The starting design was an antibody Fv modelled against the ArnR1-like winged helix-turn-helix domain-containing protein of a Chlamydiota bacterium. Structures were predicted, and every effect on binding was a computational judgment of the modelled interface, not a measurement.

Target sequence, possibly one domain of the protein: MTQRKKSKEERFLQKLYEFAKASGDPENEVDRYKVGKELGEHTRGIDHTVQILTKIGFTKKSENNLIYLTEAGLAFLKHNF

Starting design: VH: EVQLVESGGGLVQPGGSLRLSCAASGYTFSTSVMNWVRQAPGKGLEWVGMIMVVSSLARYNQKFKDRFTISVDKSKNTLYLQMNSLRAEDTAVYYCARMDTGSGSFALDYWGQGTLVTVSS VL: DIQMTQSPSSLSASVGDRVTITCRASKTISKFLAWYQQKPGKAPKLLIYSASTLQSGVPSRFSGSGSGTDFTLTISSLQPEDFATYYCQQGKKIPSTFGQGTKVEIK

The two are predicted to dock like this:
């Protein structure tokens, strides 16, 4: 049981990391809608979260719907693992 | 134009507390990562921590995590550093700084002027 | 923590000299290395990020190179306004860490 409600950004970053790591490398590209569907988000909400995380510099967009963690995004998450 | 202005520094006794402020303007504060960095007189730079403003989620240099708290007030575009149980070695100029969004690293592209904290009996 | 070691700690140089400062990381940091200039009583100023990318508004006489553990800041022709202390910073792992600084003084 968590002590506080995690933000959409935090939950998305964590799930992105889990999918990327499961595919072999925490920096691997992952479909943003695969991540968001696992979190119960619909397309518009997913795109908004990705826009924020990209503006922050924790994720970068690739071709099509693919995104990946930057080194800063990964370092930010590793503090929690 | 990006501006960062620290305030709240001053003289405090050991064991005391102090809250520093950093007023931000000229950019979208809510989609930024803000940092605190300190510099003891005549010494180098030391990273204190950072905060992802949109979520108010902070990360710390572990040497400070039990005594220092980073927070934000998004409505005021203001970053805070709450310092408790202050020690003489905490005497330093404290800077707020913005993380550059384009690098994917902790490059700090804008800094405030700093505010001096002196911890002395 | 990743330790950043700068060399030299200080140097004396004349206007027009080529100046080279090195920074070594205790573990690989890929290219996530920034360089800062700091003058007395002032905040640091970002010069270089991602090891070699020049920050907007920084004169082209400044350049950076390296990846992994060994990095270099070069000033091709030192100017009067370049006498300052220079710091490297790794941005790969928390806590982010700085080198101890290199003071560049007038000869």
């Amino acid at each position: 049981m968590t002590q506080r409600k995690k933000s959409k950004e935090e939950r998305f970053l964590q799930k992105l990391y889990e999918f990327a790591k499961a595919s072999g490398d925490p920096e691997n590209e992952v479909d943003r809608y695969k991540v968001g569907k696992e979190l119960g988000e619909h397309t518009r909400g997913i795109d908004h979260t990705v826009q924020i995380l990209t503006k922050i510099g924790f994720t970068k967009k690739s071709e099509n719907n693919l995104i990946y963690l930057t080194e800063a995004g990964l370092a930010f998450l590793k503090h929690n693992f | 134009e990006v501006q960062l202005v620290e305030s709240g520094g001053g003289l405090v006794q050991p064991g005391g507390s102090l809250r520093l402020s950093c007023a931000a303007s000229g950019y979208t504060f809510s989609t930024s990562v803000m940092n605190w960095v300190r510099q003891a007189p005549g010494k180098g730079l030391e990273w204190v921590g950072m905060i992802m403003v949109v979520s108010s989620l902070a990360r710390y240099n572990q040497k400070f995590k039990d005594r220092f708290t980073i927070s934000v007030d998004k409505s005021k575009n203001t970053l805070y550093l709450q310092m408790n149980s202050l020690r003489a070695e905490d005497t330093a100029v404290y800077y707020c700084a913005r993380m550059d969004t384009g690098s994917g690293s902790f490059a700090l592209d804008y800094w405030g002027q700093g505010t001096l904290v002196t911890v002395s009996s | 923590d990743i330790q950043m070691t700068q060399s030299p700690s200080s140097l004396s140089a004349s206007v027009g000299d080529r100046v080279t400062i090195t920074c070594r990381a205790s573990k690989t940091i890929s290219k996530f290395l920034a360089w800062y200039q700091q003058k007395p009583g002032k905040a640091p100023k970002l010069l270089i990020y991602s090891a070699s990318t020049l920050q907007s508004g920084v004169p082209s006489r400044f350049s950076g190179s390296g990846s992994g553990t060994d990095f270099t800041l070069t000033i091709s022709s030192l100017q009067p306004e370049d006498f300052a202390t220079y710091y490297c910073q790794q941005g790969k792992k928390i806590p982010s860490t700085f080198g101890q600084g290199t003071k560049v003084e007038i000869k």

Binder residues carry the prefix H: (heavy chain) or L: (light chain), and target residues have none. Numbering is sequential along each chain.

CDR-H2 lay across a hydrophobic patch formed by I56, F58 and F76. H:M52 touched all three, while H:M50, H:L57 and H:R59 gathered around F76. From neighbouring loops, H:V33 and H:M99 met F58. CDR-H3 also reached K55, I56 and A72, and the light chain rested against E71 and H79.

## Variant 1

H:T31->S, H:G104->L and L:I94->L were introduced together. H:T31 had grazed K55 and I56, H:G104 in CDR-H3 had shared a backbone hydrogen bond with A72, and L:I94 had rested on H79. The variant strongly underperformed the starting design in silico and could not be placed reliably on the target. Leucine may have been too bulky for the close backbone approach at H:104, although that mutation was not tested alone.

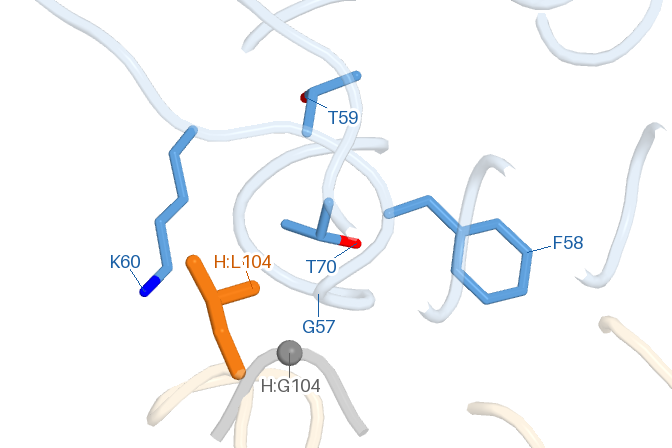
H:G104->L laid onto the earlier pose near G57, F58, K60 and T70, with the old residue gray, the new one orange and target residues blue. The close-ups each come from a single predicted structure, whose polar contacts are dashed; some don't hold up in repeat predictions, and the text doesn't count them.

## Variant 2

L:K92->R replaced a CDR-L3 lysine that lay against E71. The calculation showed no clear preference, and lysine was kept. Arginine sat near the like-charged K78, while CDR-H3 gained backbone hydrogen bonds to K60 and E71. These changes may have offset each other.

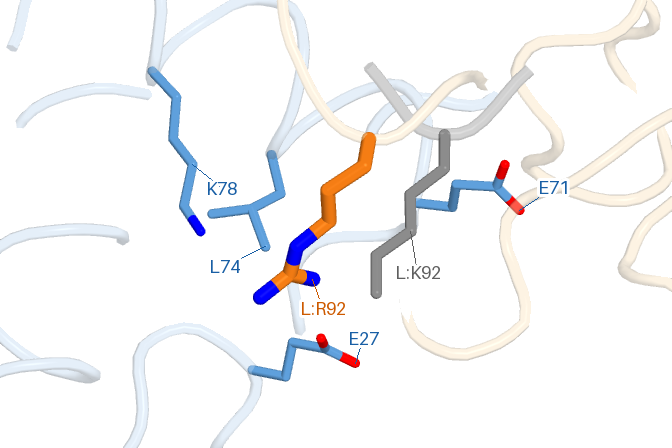
L:K92->R with E27, E71, L74 and K78.

## Variant 3

H:V33->Y and L:K92->Y put tyrosines in place of residues that touched F58 and E71, respectively. The pair was heavily disfavored by the calculation, and no dependable binding mode emerged. One possibility was that a ring could not fit where the CDR-H1 valine met the hydrophobic patch, but either mutation could have been responsible.

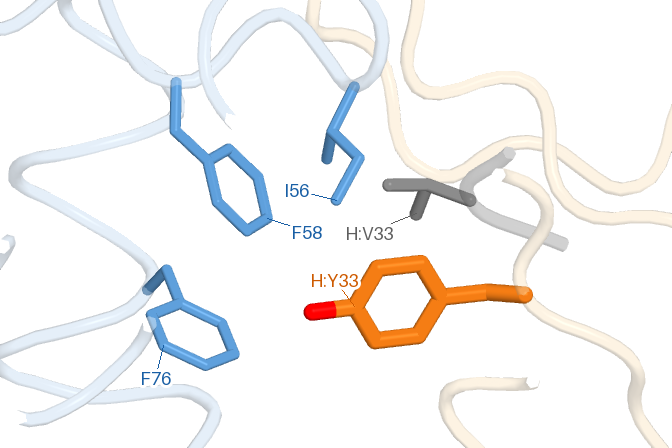
H:V33->Y with I56, F58 and F76.

## Variant 4

H:R59->M removed the CDR-H2 arginine that lay against F76 and H79 and hydrogen-bonded to the F76 backbone. This single mutant underperformed in silico by a wide margin, and its position on the target became uncertain. Methionine offered a long nonpolar chain but no side-chain donor, suggesting that the polar end of arginine helped anchor the binder.

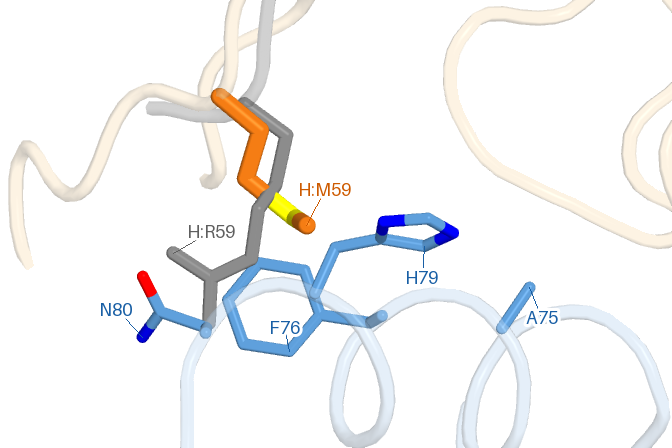
H:R59->M with A75, F76, H79 and N80.

## Variant 5

H:S55->A removed the hydroxyl from a CDR-H2 serine that only brushed S7. The calculation strongly favored this variant, which became the working design. Alanine made equally slight contact with S7, so local contacts did not explain the gain. Elsewhere, H:T31 settled against I52, H:M99 reached G57, and H:G104 formed a backbone hydrogen bond with E71, perhaps reflecting a subtle reseating of the loops.

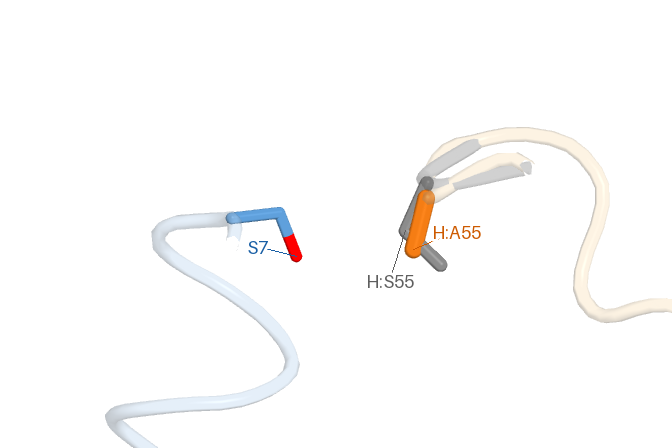
H:S55->A beside S7.

## Variant 6

H:D100->M and H:G102->Y both altered CDR-H3, where the aspartate had no persistent target contact and the glycine skimmed K60. The combination outperformed the working design in silico, and both mutations were carried forward.

H:Y102 lay against T54 and K55 near a helix end and made a backbone hydrogen bond with K55, whereas H:M100 only grazed I56. H:T31 gained a hydrogen bond to K55 and H:V33 reached I56, while the bond between H:G104 and E71 was lost. Closer engagement of this helix plausibly helped, but neither mutation could be credited alone.

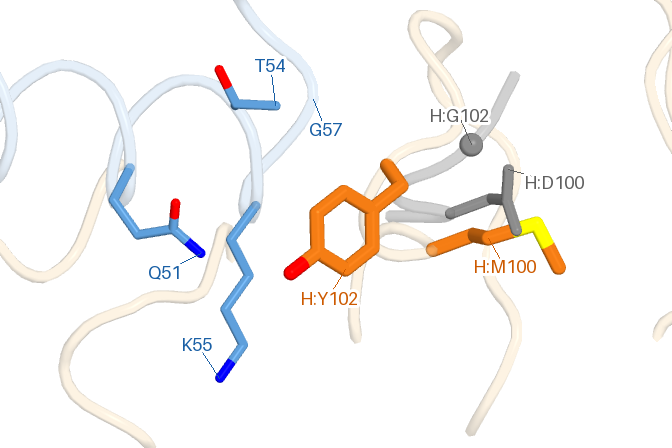
H:G102->Y and H:D100->M with Q51, T54, K55 and G57.

## Variant 7

H:T31->Y enlarged the CDR-H1 residue that touched I52 and hydrogen-bonded to K55. Performance in silico was essentially unchanged, so threonine stayed. Tyrosine leaned on both residues without the hydrogen bond, apparently an even exchange.

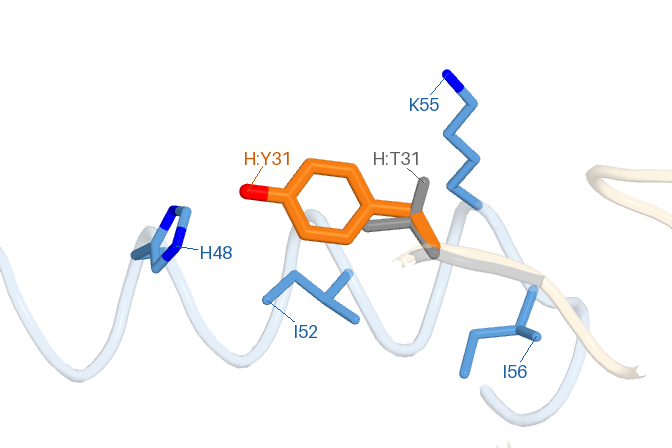
H:T31->Y with H48, I52, K55 and I56.

## Variant 8

H:V33->F, H:R59->Y and H:M99->L changed residues around the hydrophobic patch. The valine had touched I56 and F58, the arginine F76 and H79, and the methionine F58. The set was sharply disfavored by the calculation and yielded no trustworthy placement. Losing the arginine might have sufficed, given variant 4, and a ring at H:33 may have added crowding.

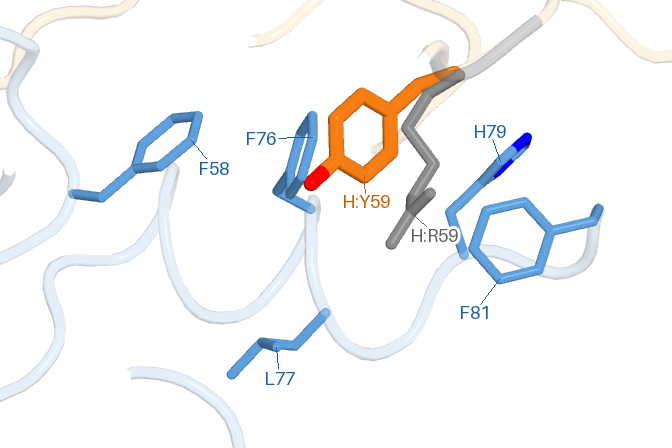
H:R59->Y laid onto the earlier pose near F58, F76, L77, H79 and F81.

## Variant 9

H:M99->N, H:Y102->G and H:A107->P were combined in CDR-H3. The methionine had contacted F58 and the tyrosine T54 and K55, while the alanine had no regular target partner. The variant ran level with the working design in silico and was not adopted.

Neither H:N99 nor H:P107 engaged the target steadily, H:V33 lost I56, and L:I94 gained F76. H:G102 retained the backbone hydrogen bond with K55, indicating that this bond did not require tyrosine in this background.

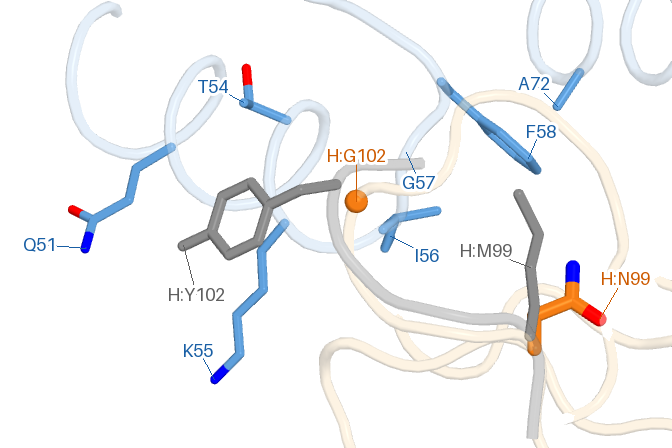
H:Y102->G and H:M99->N with T54, K55, I56, F58 and A72.

## Variant 10

H:T31->I replaced the threonine that met I52 and hydrogen-bonded to K55. The calculation neither favored nor disfavored it, and the working design stood. Like tyrosine, isoleucine lay against I52 and K55, and added nonpolar contact seemed merely to compensate for the missing bond.

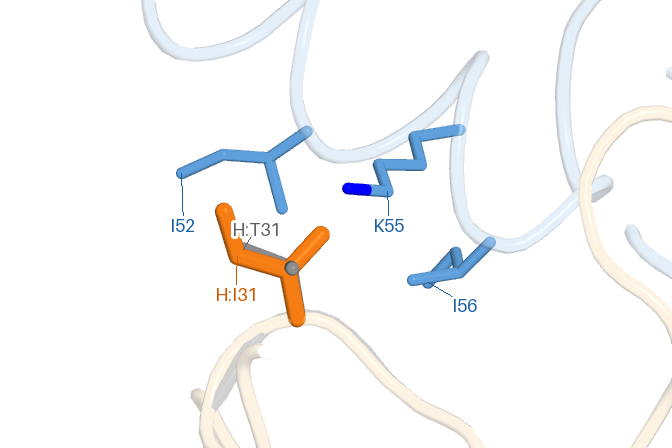
H:T31->I with I52, K55 and I56.

## Variant 11

L:F32->A removed a CDR-L1 ring that rested on E71. The result was comparable in silico, and phenylalanine was retained. Alanine scarcely reached E71, while CDR-H3 gained contacts with A72 and K60 and lost one with K55. The ring therefore appeared dispensable.

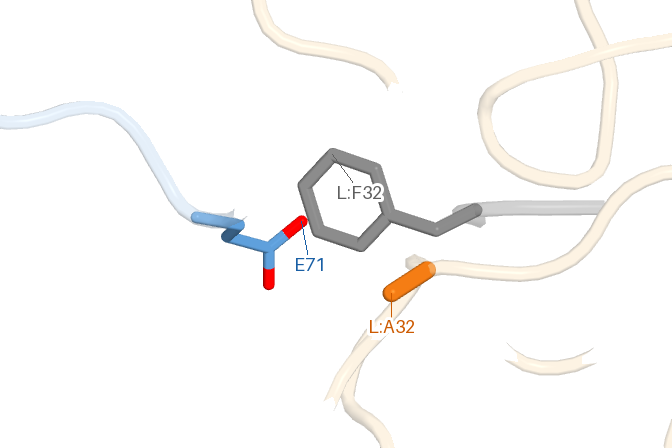
L:F32->A beside E71.

## Variant 12

This variant combined H:L57->I, H:G104->A and L:I94->V. The leucine had touched E10 and F76, the glycine had bonded to the A72 backbone, and the isoleucine had met H79. It underperformed in silico and was set aside.

Those contacts all survived, with H:A104 adding T70 and L:V94 adding A75, so lost packing was no obvious explanation. Strain from replacing glycine, or a new approach of L:K93 to the like-charged K78, may have contributed.

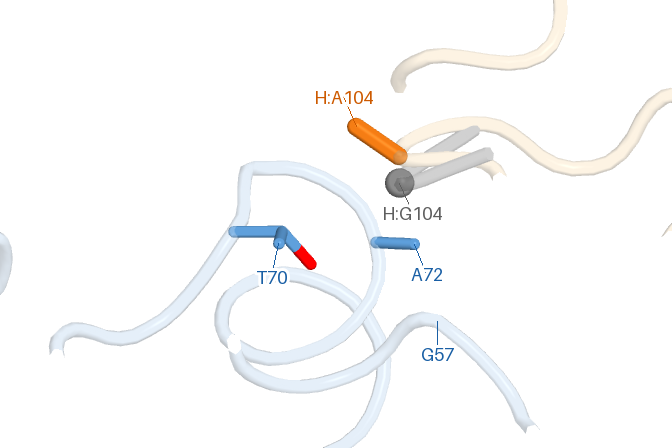
H:G104->A with G57, T70 and A72.

## Variant 13

H:A55->V enlarged the residue that brushed S7, and L:F32->D put an acid in place of the ring against E71. The calculation strongly disfavored the pair. Valine pressed against S7 and E9, and aspartate brought negative charge close to E71. H:V54 lost contact with E9, and H:F106 with A72 and A75. Because removing the ring had been tolerated, charge repulsion, crowding at H:55 or both seemed likelier causes.

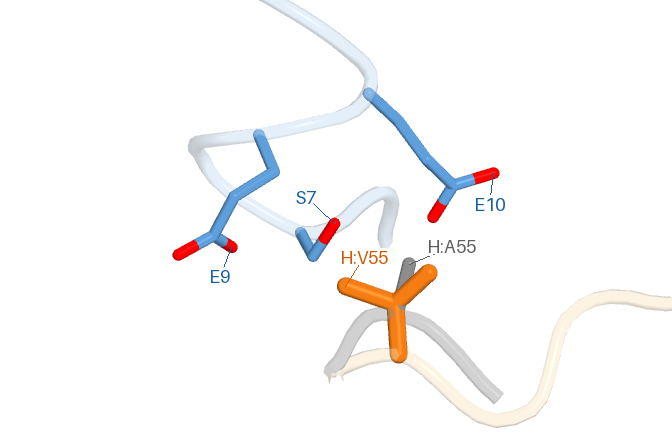
H:A55->V with S7, E9 and E10.

## Variant 14

H:T31->E, H:M99->K and L:G91->A were made together. The threonine had engaged I52 and K55, the methionine had rested on F58, and the CDR-L3 glycine had no lasting target contact. This variant outperformed the working design in silico and replaced it.

H:E31 lay along I52 and K55 and formed a salt bridge with the latter. H:K99 preserved the F58 contact and added a hydrogen bond to the I56 backbone, at a helix C-terminus, where exposed carbonyls generally suit a positive group. L:A91 made no steady contact, while L:I94 gained A75. The new polar interactions were plausible contributors, though their shares were not separated.

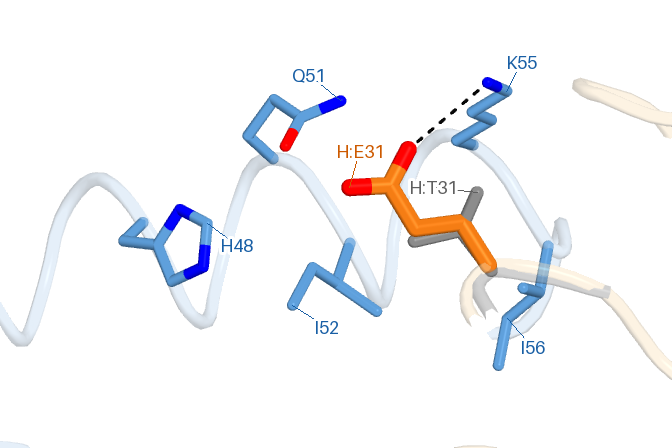
H:T31->E with H48, Q51, I52, K55 and I56.

## Variant 15

H:K99->R exchanged the lysine that touched F58 and bonded to the I56 backbone for another cation. The mutation was disfavored by the calculation, and lysine remained. Arginine kept both interactions and also bonded to the G57 backbone, so the contacts did not account for the decline. Its broader head group may have fitted less comfortably.

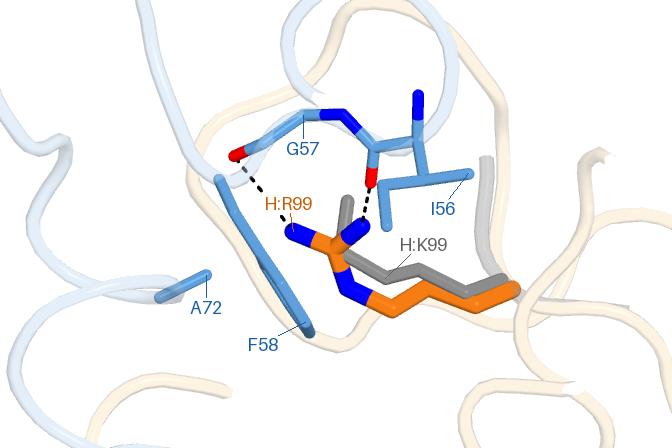
H:K99->R with I56, G57, F58 and A72.

## Variant 16

H:K99->E reversed the charge of the same residue beside I56 and F58. It underperformed severely in silico and was discarded. Glutamate held no steady target contact, the binder shifted, H:Y60 lost a backbone hydrogen bond to H79, and L:I94 left A75. A carboxylate could not donate the bond that lysine had made and was probably repelled by the carbonyls at the helix end.

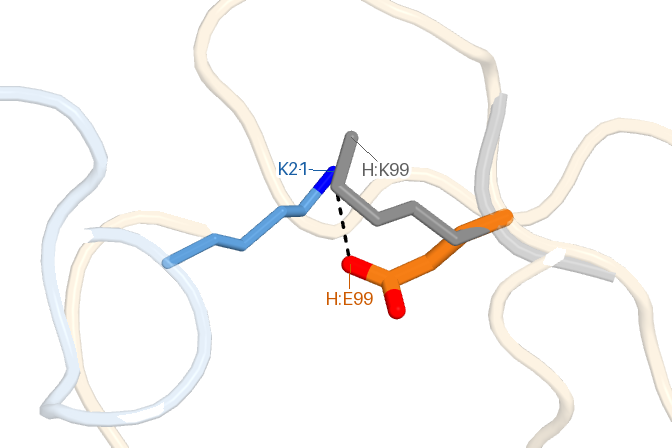
H:K99->E with K21, showing the earlier binder laid onto the new pose.

## Variant 17

H:Y102->F, H:F106->L and L:F32->G trimmed aromatic residues. H:Y102 had contacted T54 and K55, H:F106 had covered A72 and A75, and L:F32 had met E71. The calculation rated the variant about even with the working design, which was kept. H:F102 preserved the tyrosine's packing and backbone bond, H:L106 held only A72, and L:G32 lost steady contact. The hydroxyl and the two removed rings thus appeared nonessential in this combination.

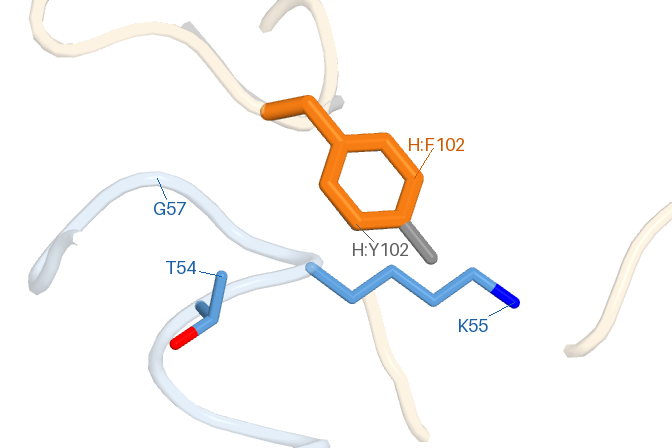
H:Y102->F with T54, K55 and G57.

## The resulting design and the target's preferences

Variant 14 was the best design overall and far outperformed the starting design in silico, with a confidently predicted interface. It carried H:T31->E, H:S55->A, H:M99->K, H:D100->M, H:G102->Y and L:G91->A.

Final design: VH: EVQLVESGGGLVQPGGSLRLSCAASGYTFSESVMNWVRQAPGKGLEWVGMIMVVASLARYNQKFKDRFTISVDKSKNTLYLQMNSLRAEDTAVYYCARKMTYSGSFALDYWGQGTLVTVSS VL: DIQMTQSPSSLSASVGDRVTITCRASKTISKFLAWYQQKPGKAPKLLIYSASTLQSGVPSRFSGSGSGTDFTLTISSLQPEDFATYYCQQAKKIPSTFGQGTKVEIK

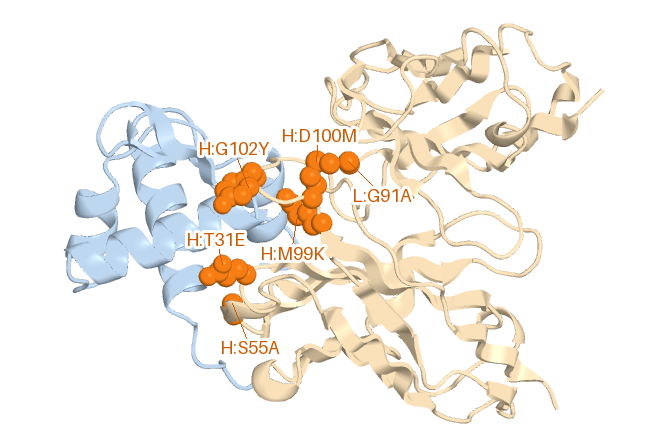
The final complex, with the target pale blue, the binder pale orange and side chains differing from the start as orange spheres.

The predictions favored designs that covered I56, F58 and F76 with nonpolar side chains at H:33, H:50, H:52 and H:57, although H:M50 and H:M52 were never varied. Beside this patch, they preferred long, positive side chains that both packed and bonded to the target backbone: arginine at H:59 for F76 and lysine at H:99 for I56. Single mutations supported these two choices, as well as alanine over serine at H:55.

Support for glutamate at H:31 facing K55, methionine at H:100, an aromatic residue at H:102 and glycine at H:104 came only from combined mutations. H:31, H:102 and L:32 each tolerated quite different side chains.

The calculations argued most directly against methionine at H:59 and against glutamate or, less strongly, arginine at H:99. With less certainty about the individual cause, they also disfavored designs with a ring at H:33, added bulk at H:55 or H:104, or an acid at L:32 facing E71.